Designing a nanobody against benzene 1,2-dioxygenase

The nanobody covers a mostly loop-built surface of benzene 1,2-dioxygenase from Spirochaetia, where acidic side chains sit among small polar residues and exposed backbone. All structures and binding outcomes here are predicted from models, not measured.

The target, possibly a single domain of the enzyme: MAEKLASESEIKEGEVFTCNTRIGRVALTRLNGKICAFENTCTHDGGPLNGGKLEGSEIVCPRHGARFNMETGEATRMPATESIEVYPVQIEDGQVVVDLDA

The starting nanobody: EVQLVESGGGLVQPGGSLRLSCAASDYISSIRRIGWYRQAPGKGREFVAAILSNGYTIYADSVKGRFTISRDNSKNTVYLQMNSLRAEDTAVYYCAARLRDGTPSRYWGQGTQVTVSS

Backbone model:
């Protein structure tokens, strides 16, 4: 089921927009003009990823420095070894529409 | 391609327990993430619990402390032990998995009904 999570204008390069959804914490960001949606949970310790640094296509967990690719979800640096979820995004009438069931 | 088959649903009184099973067609250790979602009538599907290939477990706040996810690799099966059941736990419970092969799609079971009613 695709759901509207934000206005497109709220999602900026270099910043993380956070949503609480029926499937848990979801984060949105803009990467080179394209909006990405991903699980806002570090697979190392279960805490939120928002507040971490954005470095290229990756987010760095603020507590222990695990890294995840925001487009693919893959863990790219210890201590996390497991991927985070990523979700398909469409823009409809200036709104960010995310398939939370994908 | 993986096939998932849920079982263990049924009718139970409030405060009761059920154990759901999800049997997978592939070795569970080759699955990146397997978990449980539930859908009540007229609502969207919501997350319940997941177990990652490294054994880390994730729970929705609404079930933490009452539900326990576990796996048995020798039986290629993931379990959801549901204790202290409440009326709001009534739903169809779905098993879902993502594979290590990089496939972006989640594989879903057909669901099993859990009804908590006095």
């Amino acid at each position: 089921m695709a759901e509207k999570l934000a206005s497109e204008s709220e999602i900026k390069e270099g910043e993380v927009f956070t949503c609480n959804t029926r499937i848990g914490r979801v984060a949105l960001t803009r990467l080179n003009g394209k909006i990405c949606a991903f699980e806002n949970t570090c697979t190392h310790d279960g805490g939120p990823l928002n507040g971490g640094k954005l470095e290229g296509s990756e987010i760095v967990c603020p507590r222990h420095g695990a890294r995840f690719n925001m487009e693919t979800g893959e863990a790219t640096r210890m201590p996390a070894t497991e991927s985070i979820e990523v979700y398909p995004v469409q823009i409809e009438d200036g709104q960010v529409v995310v398939d939370l069931d994908a | 391609e993986v096939q998932l088959v849920e079982s263990g649903g049924g009718l139970v009184q409030p405060g009761g327990s059920l154990r759901l099973s999800c049997a997978a067609s592939d070795y569970i250790s080759s699955i990146r993430r397997i978990g449980w979602y539930r859908q009540a009538p007229g609502k969207g599907r919501e997350f319940v619990a997941a177990i990652l290939s490294n054994g880390y477990t994730i729970y929705a706040d609404s079930v933490k402390g009452r539900f326990t996810i576990s796996r048995d690799n020798s039986k290629n099966t993931v379990y959801l032990q549901m204790n202290s059941l409440r009326a709001e736990d009534t739903a169809v419970y779905y098993c879902a998995a993502r594979l290590r092969d990089g496939t972006p799609s989640r594989y879903w079971g057909q669901g099993t009904q859990v009804t908590v009613s006095s």

Numbering runs sequentially along each chain, without an antibody numbering scheme. Every swap is in the binder, and each mutant is compared with the baseline, the best design so far.

What happens on changing arginine 98 to glycine? This CDR3 arginine packs against the target's Glu85, forms a salt bridge with it and hydrogen-bonds to the backbone of Ala102. The mutant is predicted to bind worse. The model cannot place it reliably, probably because glycine offers neither reach nor charge.

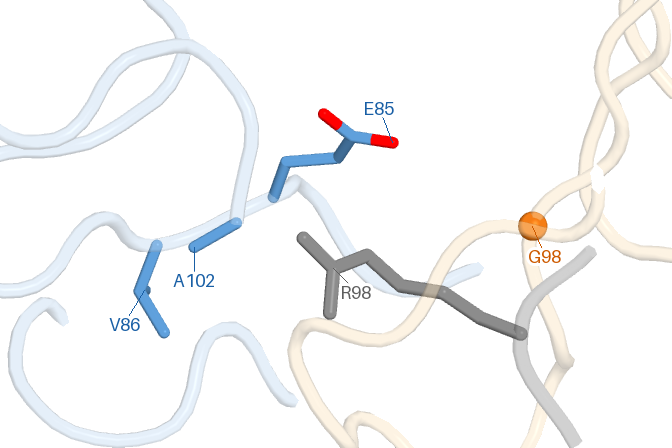
Arginine 98 to glycine near the target's Glu85 and Ala102, with the old side chain gray, the new orange and target residues blue. In every panel, a dashed line is a polar contact in that particular model; a bond that most other predictions lack is treated as absent in the text.

In CDR1, Arg33 forms salt bridges with the target's Glu39 and Glu85. What does changing arginine 33 to histidine do? Predicted binding is reduced, and no dependable pose emerges. Shorter and mostly neutral, histidine is probably unable to hold both carboxylates.

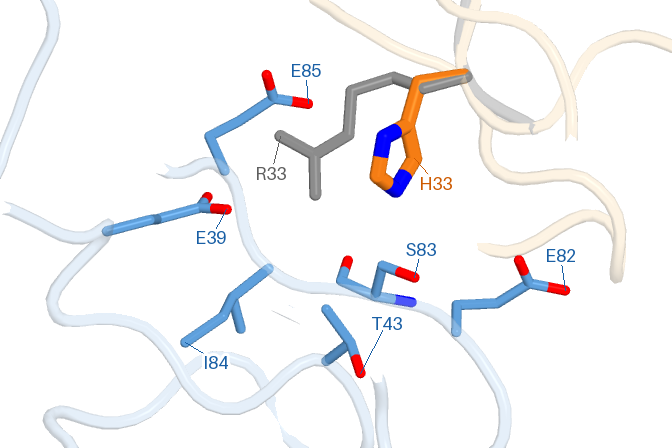
Arginine 33 to histidine, overlaid on the baseline pose near the target's Glu39 and Glu85.

Its neighbor Arg32 rests against the target's Ser83. How does arginine 32 to tyrosine fare? It is predicted to bind far better and becomes the baseline. Tyrosine packs against both Glu82 and Ser83 of the target. The binder's Arg33 gains a salt bridge to Glu82, while its Ser53 and Asn54 gain hydrogen bonds to Glu82 and Thr43, although a few other contacts lapse. Removing an arginine with no salt bridge may let the neighboring residues settle more favorably.

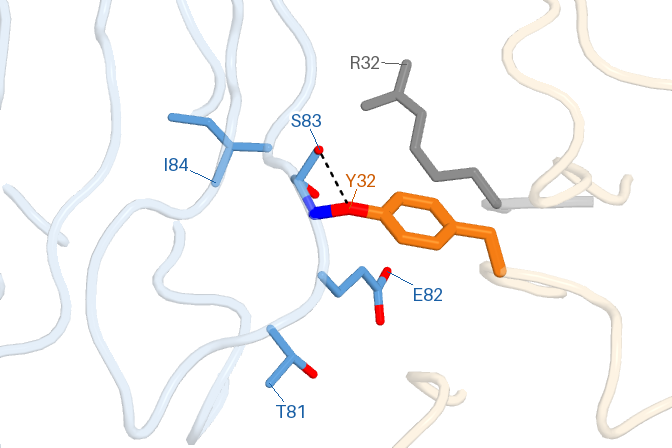
Arginine 32 to tyrosine beside the target's Glu82 and Ser83.

What about isoleucine 58 to glutamine, at a CDR2 position that only grazes the target's Thr41 and Gly46? The mutant is predicted to bind worse. Glutamine is just as marginal a contact, but the binder's Arg33 and Leu52 lose their hold on the target's Glu82, even as its Arg98 gains Glu39. Isoleucine may help by supporting the binder's own shape.

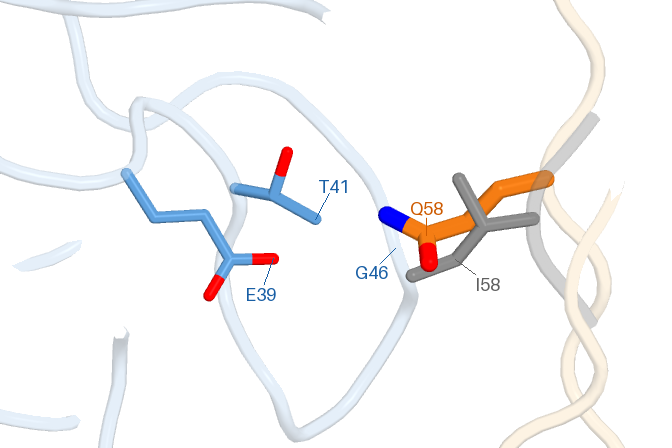
Isoleucine 58 to glutamine near the target's Thr41 and Gly46.

Tyr32 now lies against the target's Glu82 and Ser83. What follows from tyrosine 32 to asparagine? Predicted binding is essentially unchanged, and tyrosine stays. Asparagine still packs against Glu82. Since a small amide does about as well as the ring, the earlier gain probably owes more to removing arginine.

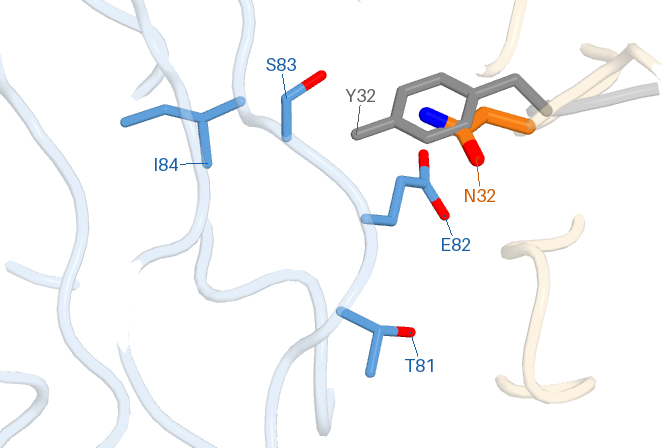
Tyrosine 32 to asparagine beside the target's Glu82 and Ser83.

In this baseline, Arg106 of CDR3 has a salt bridge to the target's Glu85. What is the effect of arginine 106 to serine? Predicted binding is improved, and the swap is kept. Serine makes no lasting target contact, and the binder's Tyr32 loses its packing. However, the binder's Arg100 now packs against the target's Glu82, and both it and the binder's Asp101 form backbone hydrogen bonds with Ser83. Dropping the long side chain may let CDR3 seat itself along that loop.

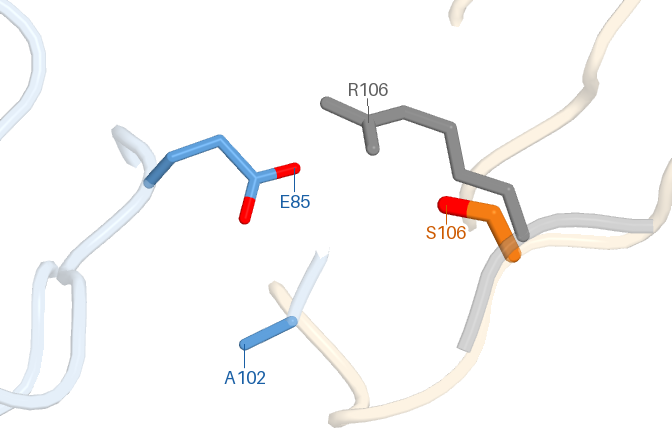
Arginine 106 to serine near the target's Glu85 and Ala102.

Ser53 in CDR2 hydrogen-bonds to the target's Glu82 through both side chain and backbone. What does serine 53 to glycine bring? The mutant is predicted to bind far worse. Only the backbone bond survives, and the binder's Arg33 and Arg100 also lose contacts with Glu82. The hydroxyl probably holds this glutamate in place for several partners.

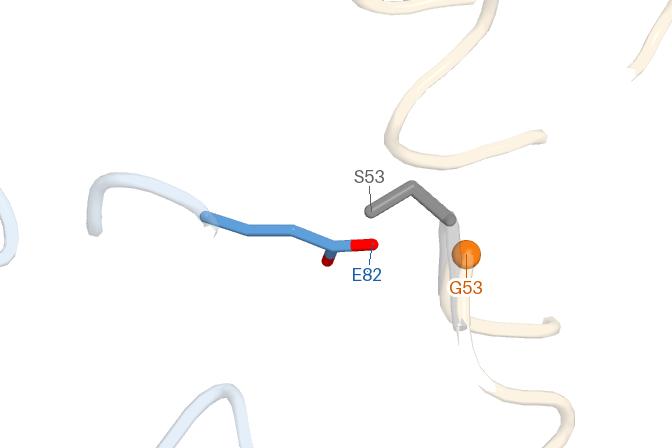
Serine 53 to glycine beside the target's Glu82.

How about aspartate 101 to glutamate, where the CDR3 backbone hydrogen-bonds to the target's Ser83? Predicted binding is sharply reduced, with no trustworthy placement. A backbone contact does not explain such sensitivity to one extra methylene, though aspartate may help shape the loop.

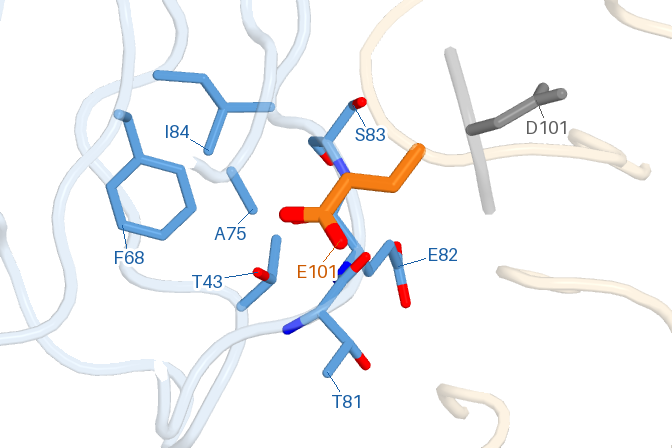
Aspartate 101 to glutamate, overlaid on the baseline pose near the target's Glu82 and Ser83.

With Arg33 now bridging the target's Glu39 and Glu82, how does arginine 33 to histidine do in this setting? It is predicted to bind far worse. Again the model finds no convincing pose, consistent with histidine lacking the length and charge to join these acids.

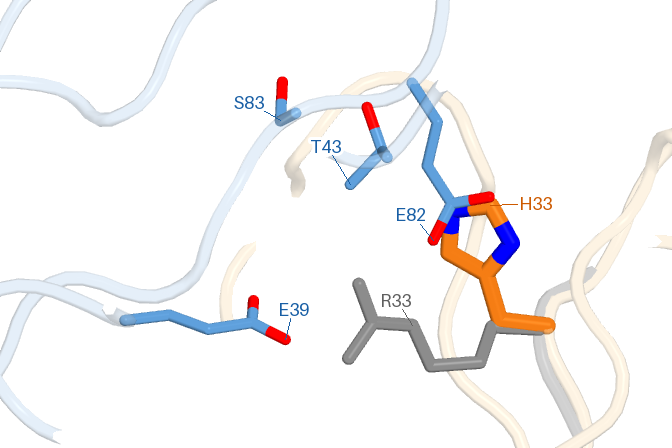
Arginine 33 to histidine, overlaid on the baseline pose near the target's Glu39 and Glu82.

Tyr56 in CDR2 packs against the target's Asp45 and Gly46 and hydrogen-bonds to the Asp45 backbone. What comes of tyrosine 56 to leucine? This mutant is predicted to bind better and takes over as baseline. Leucine keeps only the packing on Asp45, while the binder's Arg100 gains packing on the target's Thr81. The local contacts do not explain the gain, but a smaller side chain may sit more easily against this loop.

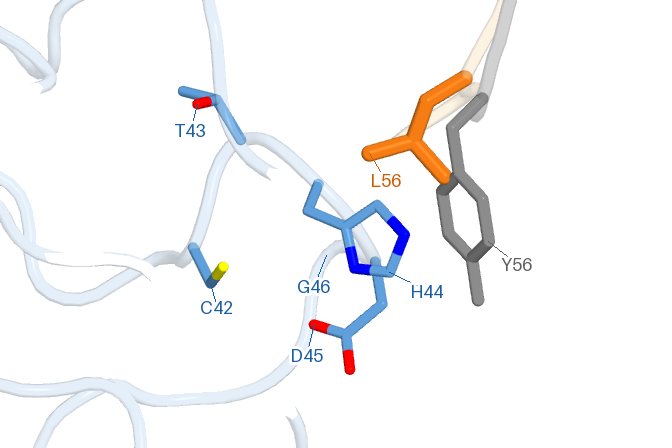
Tyrosine 56 to leucine beside the target's Asp45 and Gly46.

What if we change arginine 98 to aspartate, where the arginine still packs and pairs with the target's Glu85? Predicted binding is greatly reduced, and the complex has no reliable arrangement. Like glycine, aspartate cannot make the salt bridge, and it probably repels the glutamate too.

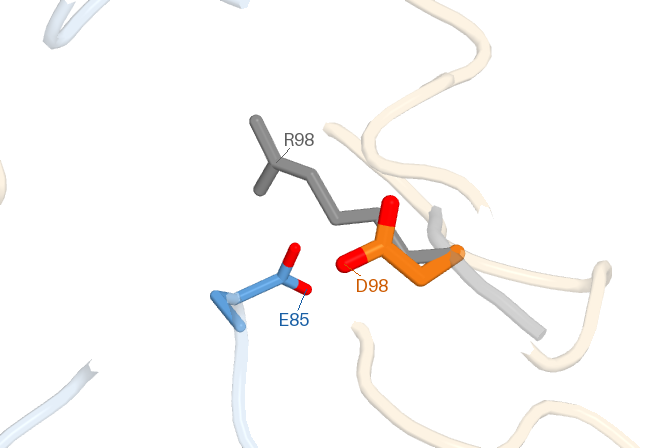
Arginine 98 to aspartate, overlaid on the baseline pose near the target's Glu85.

What does arginine 33 to lysine do at the link between the target's Glu39 and Glu82? The mutant is predicted to bind far worse. Lysine pairs with Glu39 alone, the binder shifts, and its Leu52 and Ser53 lose Glu82. Charge alone seems insufficient: arginine's broad guanidinium group can engage two carboxylates more readily than lysine's single amine.

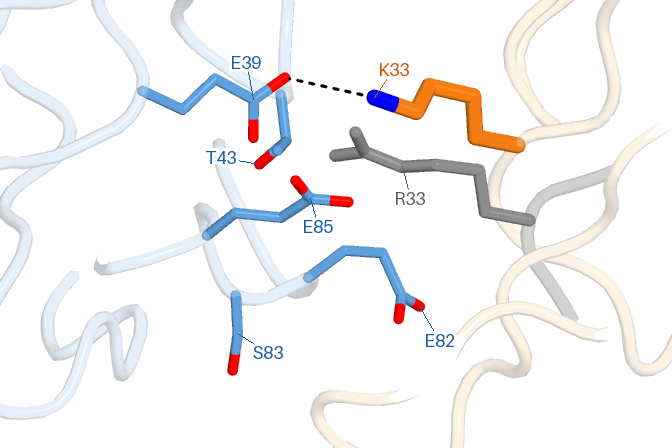
Arginine 33 to lysine near the target's Glu39 and Glu82.

Arg100 hydrogen-bonds to the target's Thr81, packs against Thr81 and Glu82, and pairs backbone to backbone with Ser83. How does arginine 100 to asparagine compare? Predicted binding is reduced. Asparagine keeps the Glu82 packing and the backbone bond but loses Thr81. A short, neutral side chain probably complements this acidic stretch less well.

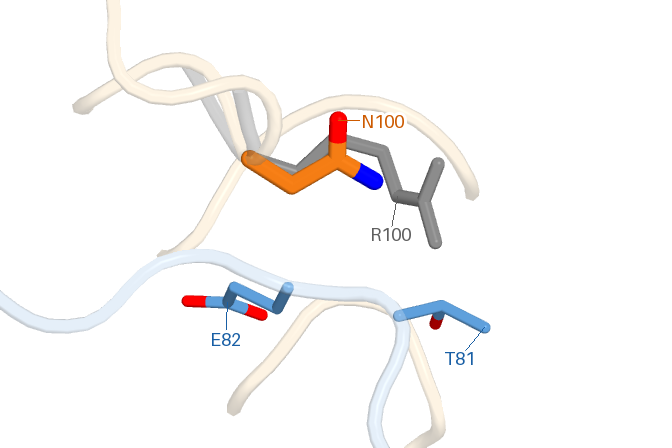
Arginine 100 to asparagine beside the target's Thr81 and Glu82.

And arginine 33 to valine, replacing the salt bridges to the target's Glu39 and Glu82 with a small hydrophobic group? It is predicted to bind much worse. No credible pose is found, presumably because valine leaves both acids without their partner.

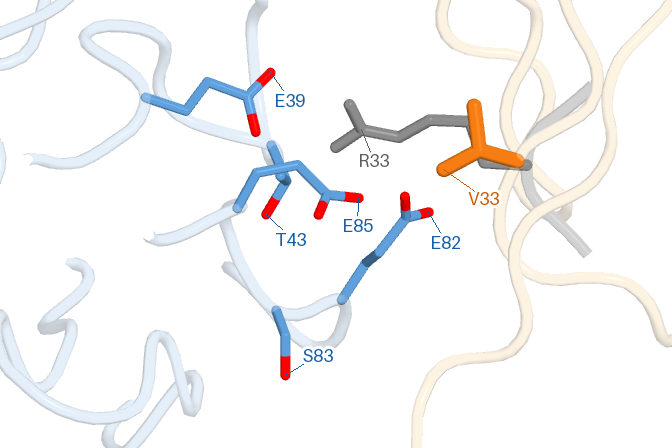
Arginine 33 to valine, overlaid on the baseline pose near the target's Glu39 and Glu82.

Leu52 in CDR2 packs against the target's Thr43 and Glu82. What results from leucine 52 to histidine? Predicted binding is greatly reduced. Histidine retains only Thr43, and the binder's Arg33 loses both salt bridges, despite new contacts from its Tyr32 and Leu56. A rigid polar ring probably disturbs the arrangement around Glu82 that leucine supports.

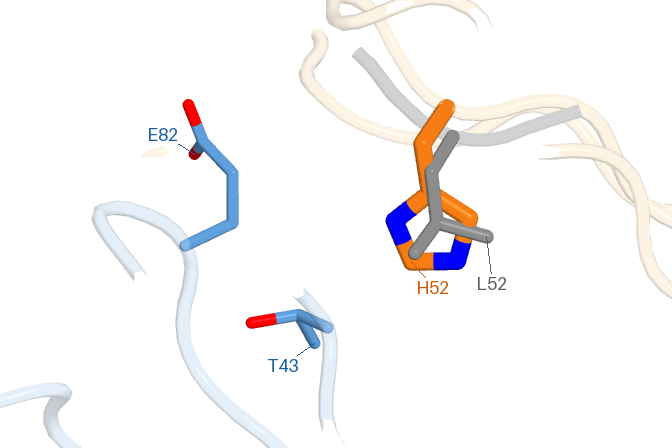
Leucine 52 to histidine beside the target's Thr43 and Glu82.

How does arginine 33 to tyrosine fare between the target's Glu39 and Glu82, the arginine's salt bridge partners? The mutant is predicted to bind far worse, and its position on the target is uncertain. Tyrosine has length and a hydrogen-bond donor, but these apparently cannot replace a charged group spanning both acids.

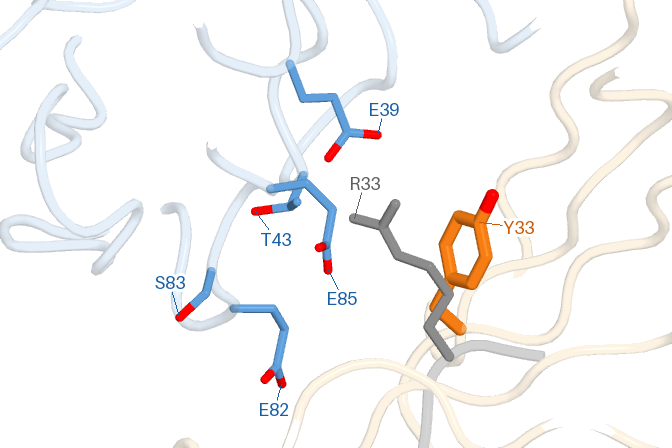
Arginine 33 to tyrosine, overlaid on the baseline pose near the target's Glu39 and Glu82.

Gly102 in CDR3 only brushes the target's Ser83. What happens with glycine 102 to asparagine? Predicted binding is sharply reduced. Asparagine finds no stable partner, the binder's Arg100 loses the target's Thr81, and its Asp101 loses the bond to Ser83. This particular side chain may rearrange the loop.

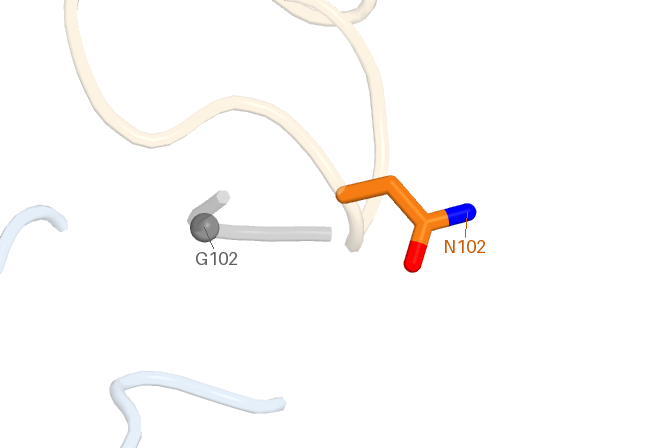
Glycine 102 to asparagine, with the old binder overlaid on the new pose and no target residue close enough to draw.

What about glycine 102 to aspartate, at the same light contact with the target's Ser83? Predicted binding is about the same, and glycine stays. Aspartate also skims Ser83. The binder's Arg100 loses Thr81, but its Arg98 gains a salt bridge to the target's Glu82 and its Thr103 a hydrogen bond to Glu85. These may compensate. Since aspartate and asparagine are similar in size, bulk alone cannot explain their difference.

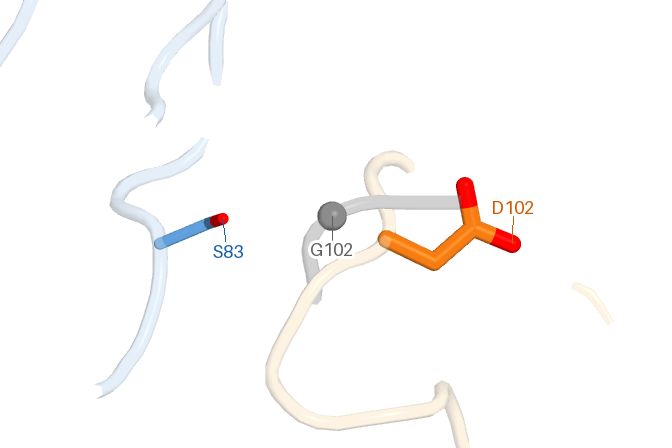
Glycine 102 to aspartate near the target's Ser83.

What does arginine 100 to lysine do to the residue that contacts the target's Thr81, Glu82 and Ser83? Predicted binding is effectively unchanged, so arginine remains. Lysine keeps the Glu82 packing and backbone bonding to Ser83. It loses Thr81 just as asparagine does, suggesting that length and positive charge matter more here than that contact.

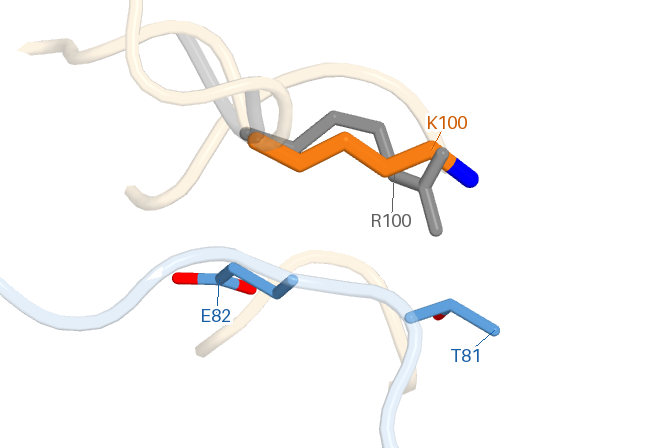
Arginine 100 to lysine beside the target's Thr81 and Glu82.

The best design carries three swaps: arginine 32 to tyrosine, tyrosine 56 to leucine and arginine 106 to serine. It is predicted to bind far better than the start, with a confidently modeled interface.

Its sequence: EVQLVESGGGLVQPGGSLRLSCAASDYISSIYRIGWYRQAPGKGREFVAAILSNGLTIYADSVKGRFTISRDNSKNTVYLQMNSLRAEDTAVYYCAARLRDGTPSSYWGQGTQVTVSS

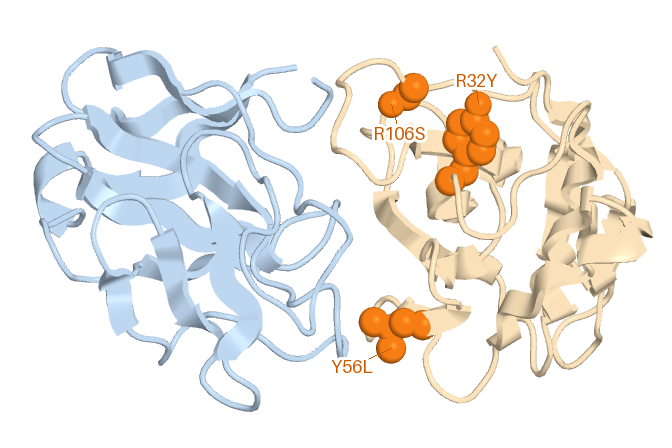
The final complex, with the target pale blue, the binder pale orange and side chains that differ from the start as orange spheres.

The predictions favor a binder organized around the target's glutamates. They call for arginine at binder position 33 to span Glu39 and Glu82, arginine at 98 to pair with Glu85, and arginine or lysine at 100 beside Glu82. They also favor the binder's Ser53 hydroxyl and compact, hydrophobic Leu52 against Glu82, along with its Asp101, whose backbone meets Ser83. At the edges, leucine is preferred at 56 against the target's Asp45, and isoleucine at 58. The binder's framework residues Arg45 and Phe47 contact the target's Arg22 and Ile23, but remain untested.

Positive charge appears useful only where it is well placed, since tyrosine or asparagine at binder position 32 and serine at 106 are favored over arginine. The predictions argue against replacing the binder's Arg33, even with lysine, putting an acid at 98, removing the hydroxyl at 53 or introducing histidine at 52. They also disfavor glutamate at 101 and asparagine at 102, where modest changes in CDR3 carry large predicted costs.